The binder covers a surface made largely of loops on a DUF411 domain-containing protein from Methylococcus, including a cysteine-bearing loop and a stretch rich in methionine and glycine. Short helical segments add charged residues at the margins.

Target sequence: MRRTIFWGLALCVAYPLSAKEKPAPVEATVYRSPTCGCCKRWVEHIQASGFAVKDIVKDDMAAVKRELGVPENLASCHTAVIGGYRIEGHVPAADIRKLLDAKAPLLGLSVPGMPAGTPGMETGGRKDAYSVVGFGPGDSVQSVHDYAGD

Starting binder, 92 residues: SDIIFKILAKIDHYYQMRILRVNEQMRKVRKMLKIVRMIMKILKKMKNPSKKDKRLARREHRRLRRRLRRLKRKLKRLHKKQKIVNILMDLV

The binder's first helix lies along this site, with A9 against target M121, D12 and Q16 beside target C36 and C38, and L20 against target M61, A62 and K65. Its second helix meets the loop around target T35. All structures and outcomes here come from computational prediction, and real binding may differ. Each variant is compared with the reference, the best design up to that point.

## Variant 1: N23Q

With N23Q, the modelled interface improves greatly. The asparagine only rests against target D60, whereas glutamine, one methylene longer, hydrogen bonds to the backbone of target D59, M61 and A62 and packs against D60 and A62. The added length probably brings the amide within reach of these main-chain groups. This variant becomes the reference.

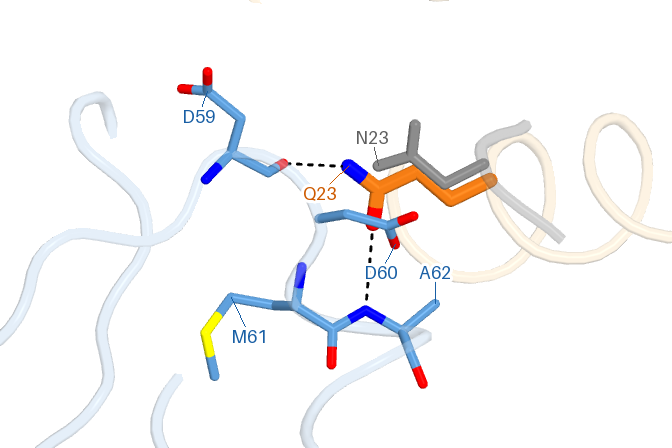
N23Q beside target D59, D60, M61 and A62, with the old side chain gray, the new one orange and target residues blue. Each close-up shows one of several predicted models, with close polar atoms joined by dashes; only those that persist from model to model count as bonds in the text.

## Variant 2: H13F

H13F ranks about level with the reference. Phenylalanine keeps the histidine's contacts with target G113 and M114 and adds S76, but the more hydrophobic ring brings no evident advantage. H13 stays.

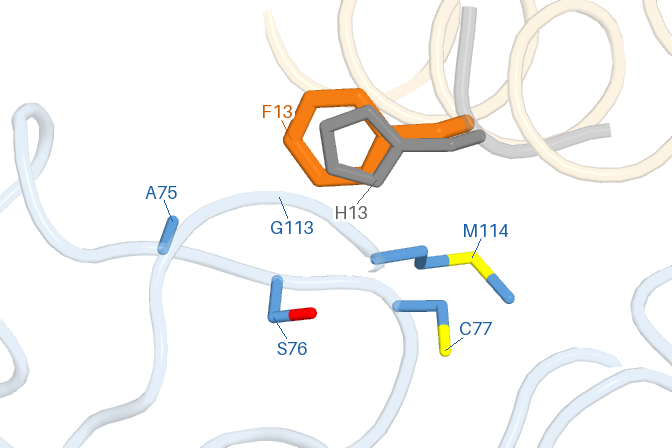
H13F with target S76, C77, G113 and M114.

## Variant 3: A9V

The replacement A9V is predicted to diminish binding. Alanine sits against target M121, and valine touches M114 as well, so the contacts alone do not explain the loss. A branched side chain may crowd this spot, and valine also favors a helix less than alanine does. A9 is retained.

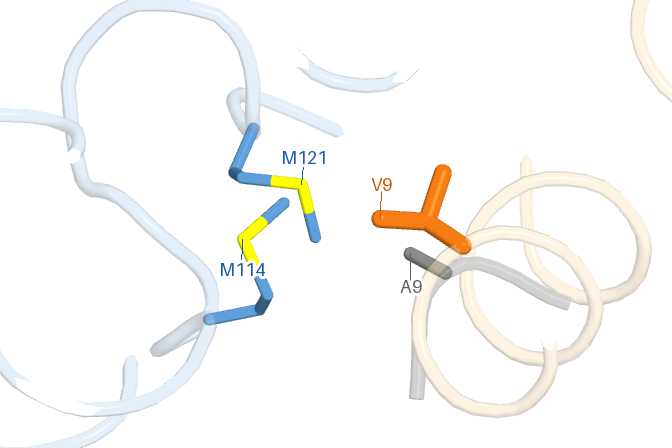
A9V with target M114 and M121.

## Variant 4: E24Q

Predicted affinity is essentially unchanged by E24Q. The glutamate forms a salt bridge with target R66 but also lies near the like charge of target E72. Neutral glutamine gives up both and merely grazes target A62 and E72, so lost attraction and relieved repulsion may cancel. The reference keeps E24.

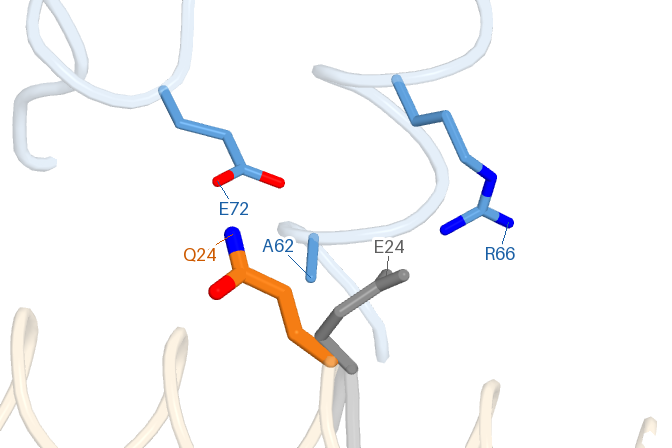
E24Q with target A62, R66 and E72.

## Variant 5: D2Q

D2Q makes no appreciable difference to the ranking. In the loop preceding the first helix, aspartate touches target T123 and G125, while glutamine touches only T123. Neither the charge nor the G125 contact seems important, and D2 remains.

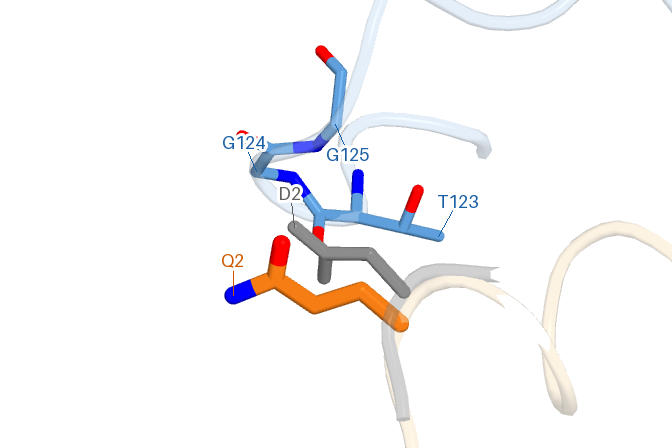
D2Q with target T123, G124 and G125.

## Variant 6: D2G/Q16K

The pair D2G/Q16K ranks far worse. In the reference, D2 touches target T123 and G125, and Q16 packs against target C77. The variant cannot be placed on the target reliably, so its contacts are unknown. A long, positive lysine may be hard to accommodate beside the cysteines, although the flexible glycine could also contribute. Both replacements are discarded.

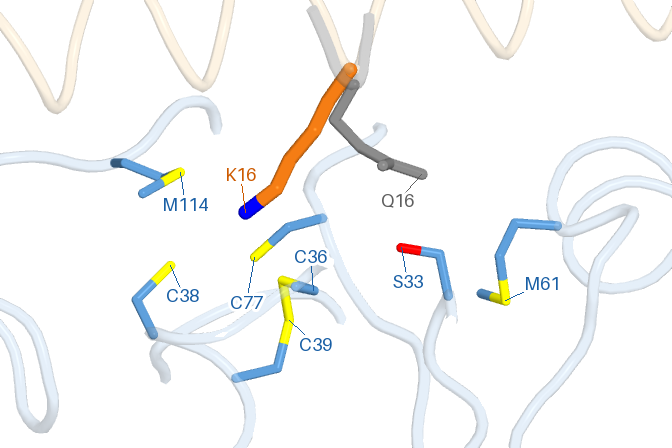
Q16K with target S33, C36, C38, M61 and C77.

## Variant 7: K10F

K10F is predicted to boost binding. The lysine only brushes target M114, but phenylalanine packs against M114, A116 and M121, and binder H13 gains a contact with target C77. Flexible, nonpolar methionines pack well around aromatic rings, so covering this hydrophobic patch is the likely benefit. F10 is carried forward.

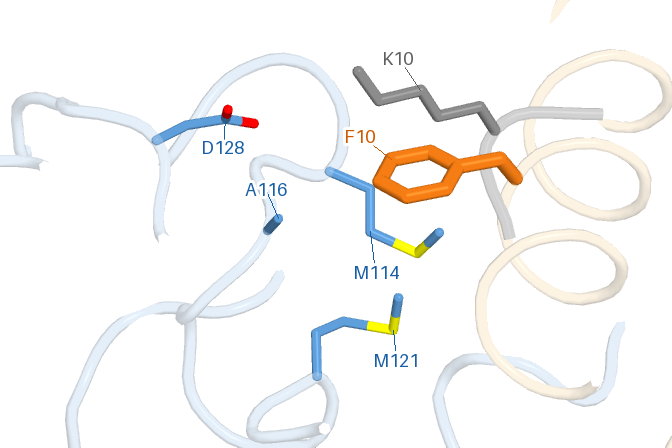
K10F with target M114, A116, M121 and D128.

## Variant 8: S1T

The ranking holds steady with S1T. Neither serine nor threonine makes a lasting contact with the target from the tip of the chain, so the extra methyl group has nothing to pack against. S1 is kept.

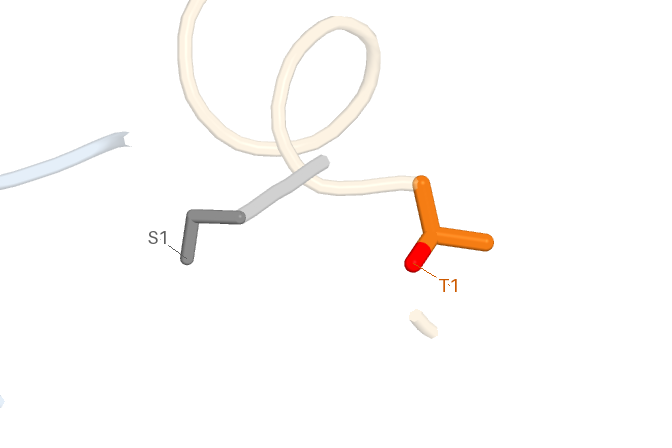
S1T, with the old binder laid onto the new pose and no target residue near enough to be drawn.

## Variant 9: A9L/D12L

With A9L/D12L, the modelled interface deteriorates sharply. L9 extends from target M121 to M114 and A116. D12 packs against target C36 and C38 and hydrogen bonds to the backbone of G37 and C38, whereas L12 cannot form these bonds and touches M114 instead.

The binder shifts. It gains contacts, including a salt bridge from its K6 to target D128, but its F5, H13 and Q16 part from target R41, C77 and C36, respectively. Crowding at position 9 and the loss of a polar anchor at 12 are both plausible causes. Neither replacement is kept.

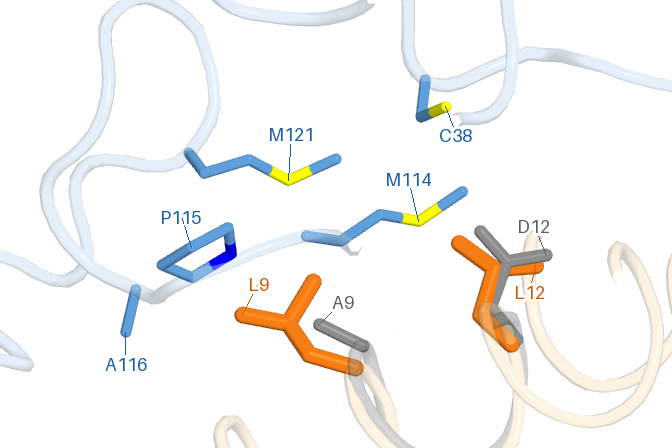
A9L/D12L with target C38, M114, A116 and M121, the old binder laid onto the new pose.

## Variant 10: F5Y/H79R

F5Y/H79R ranks higher than the reference. Tyrosine lies against target R41 as phenylalanine does, preserving an aromatic ring beside the positive side chain. On the second helix, H79 hydrogen bonds to target T35, while the longer arginine bonds to the backbone of target D59. Binder Q16 also gains a hydrogen bond to target S33. The gain cannot be assigned to either replacement, and both enter the reference.

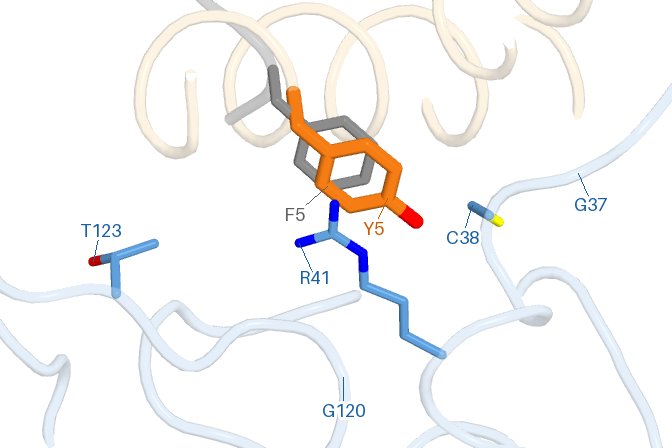
F5Y with target G37, C38, R41 and T123.

## Variant 11: D12S/L20V

Predicted affinity is much lower for D12S/L20V. The short serine scarcely reaches target C36, G37 and C38 and loses the aspartate's backbone hydrogen bonds. Valine keeps the leucine's contacts with target A62 and K65 but loses M61. New contacts elsewhere, such as binder M17 with target A75, do not compensate. Either shortened side chain could be responsible, and the reference stands.

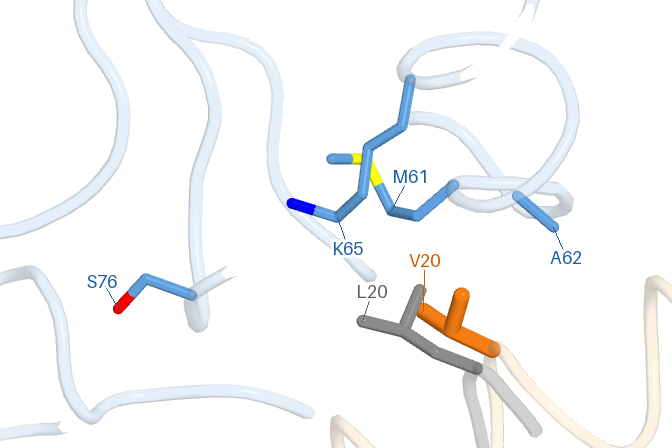
L20V with target M61, A62, K65 and S76.

## Variant 12: K6V/Q16E

The modelled interface improves with K6V/Q16E. Valine touches target M121 and T123, as lysine does. Glutamate likewise preserves the glutamine's hydrogen bond to target S33 and its packing on C36 and C77. Elsewhere, binder R79 gains target P34 and binder N86 bonds to the backbone of target G37, while binder K83 leaves target T35.

The replaced residues keep the same partners, so the cause is uncertain. Valine may suit the nonpolar methionine better, or the carboxylate may accept a stronger hydrogen bond. Both are carried forward.

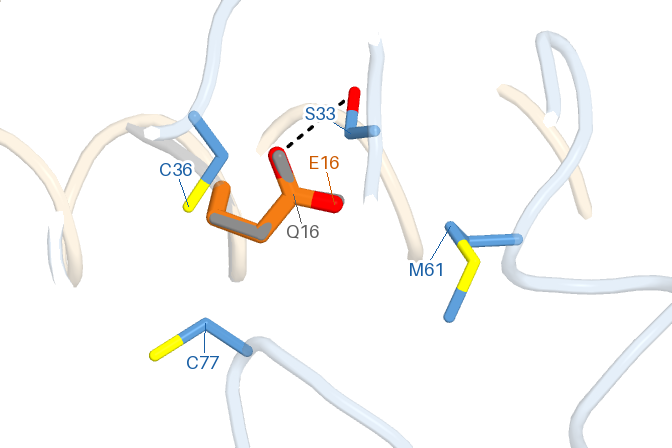
Q16E with target S33, C36, M61 and C77.

## Variant 13: H13N

H13N ranks neither higher nor lower to any clear degree. Asparagine retains target M114 and trades the histidine's packing on S76 and G113 for a hydrogen bond to the backbone of C77. Together with H13F, this suggests that polar and aromatic side chains serve about equally here. H13 remains.

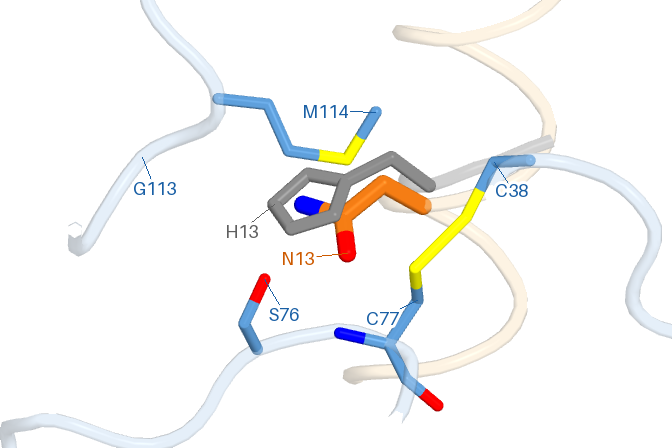
H13N with target S76, C77, G113 and M114.

## Variant 14: E24N

E24N leaves predicted binding much as it is. Asparagine loses the salt bridge to target R66 and makes only glancing contact with A62, R66 and E72. Binder Q23 and N86 lose their bonds to target M61 and G37, respectively, and binder K83 regains target T35. The salt bridge again appears dispensable, but the replacement offers no gain and is dropped.

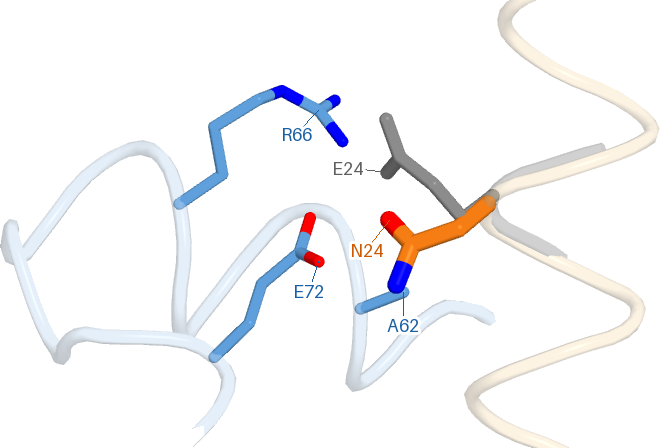
E24N with target A62, R66 and E72.

## Variant 15: R79Q

For R79Q, the ranking is comparable to that of the reference. Arginine packs on target P34 and bonds to the backbone of D59, while glutamine just skims target T35, which binder K83 now touches. The arginine's contacts seem to contribute little, though R79 stays.

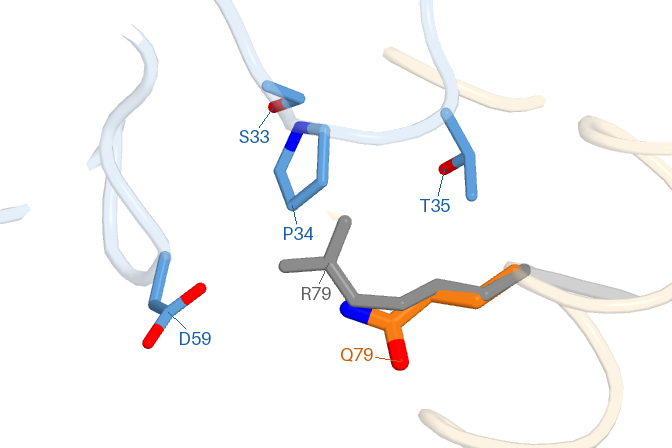
R79Q with target P34, T35 and D59.

## Variant 16: R79M

The modelled interface neither improves nor deteriorates noticeably with R79M. Methionine gives up target P34 and the D59 hydrogen bond and packs against T35, as does binder K83. This position apparently needs neither a charge nor a hydrogen bond donor. The reference is unchanged.

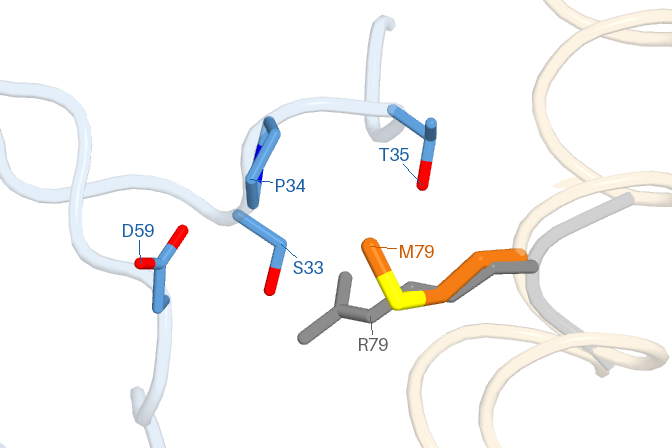
R79M with target P34, T35 and D59.

## Variant 17: D12E/E24K

D12E/E24K has about the same predicted affinity as the reference. Despite its extra length, E12 keeps the hydrogen bonds to the backbone of target G37 and C38, unlike leucine or serine. K24 reverses the charge and forms a salt bridge with target E72 in place of R66. Binder E16, Q23 and N86 lose contacts with target C36, M61 and T35, respectively, at no clear net cost. The pair is not adopted.

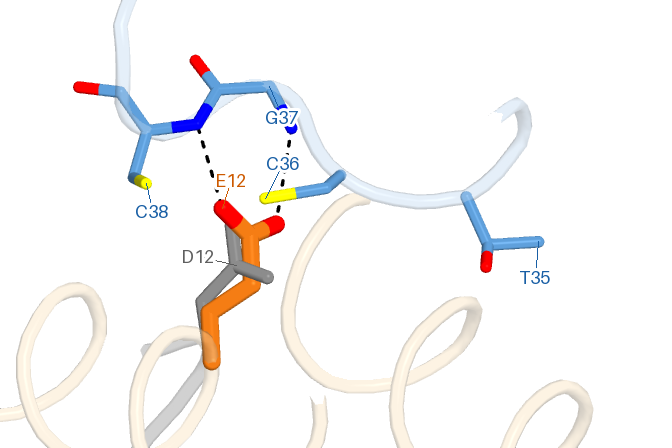
D12E with target T35, C36, G37 and C38.

## Variant 18: E24R/R79K

E24R/R79K ranks on a par with the reference. R24 also switches the salt bridge from target R66 to E72, suggesting that either charge can find a partner here. K79 loses the arginine's packing and hydrogen bond and only lightly touches target T35 and D59, and binder Q23 loses its bond to target M61. The reference is retained.

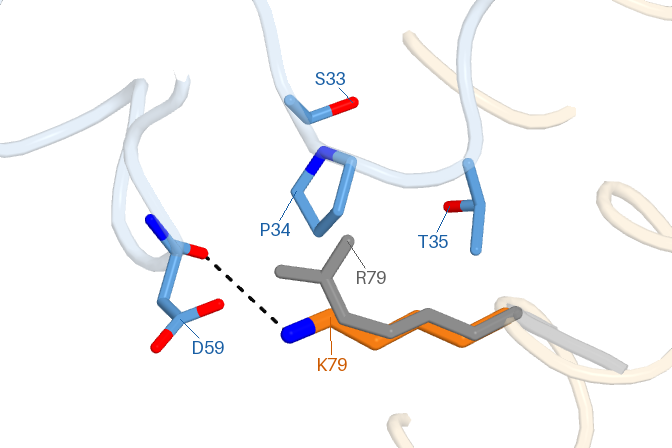
R79K with target P34, T35 and D59.

## The resulting design

The best design overall is variant 12, which carries F5Y/K6V/K10F/Q16E/N23Q/H79R. It ranks far better than the starting binder, and its interface is predicted with confidence.

Final sequence: SDIIYVILAFIDHYYEMRILRVQEQMRKVRKMLKIVRMIMKILKKMKNPSKKDKRLARREHRRLRRRLRRLKRKLKRLRKKQKIVNILMDLV

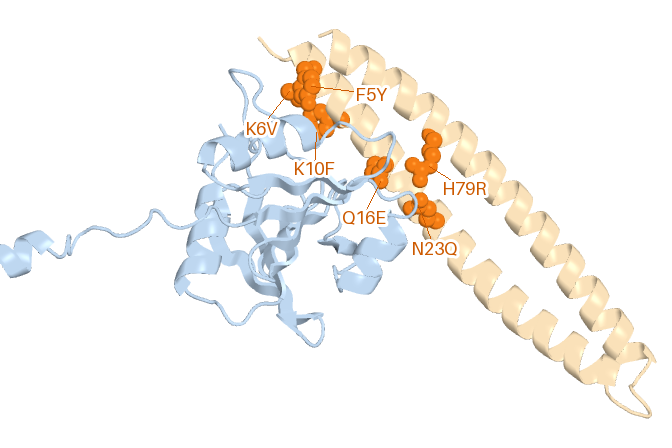
The final complex, with the target pale blue, the binder pale orange and side chains that differ from the start shown as orange spheres.

The predictions favor a first helix that combines hydrogen bonds to the target's backbone with nonpolar packing. The clearest preferences are for glutamine at binder position 23, reaching the main chain of target D59, M61 and A62, and phenylalanine at 10, covering target M114, A116 and M121. A small alanine is preferred at 9.

Evidence from paired replacements is less direct. It favors a carboxylate at binder position 12 for the backbone of target G37 and C38, glutamate or glutamine at 16 near target S33, and leucine at 20 against target M61. Binder Y5 beside target R41 and V6 beside target M121 also belong to higher-ranking pairs. On the second helix, Q82 and N86 hydrogen bond to the target's T35 loop, although their importance is untested.

Binder positions 1, 13, 24 and 79 tolerate the alternatives tried, and position 2 accepts glutamine. The predictions argue against added bulk at 9 and, with the caution due to paired changes, against removing the carboxylate at 12, shortening the side chain at 20, or combining lysine at 16 with glycine at 2.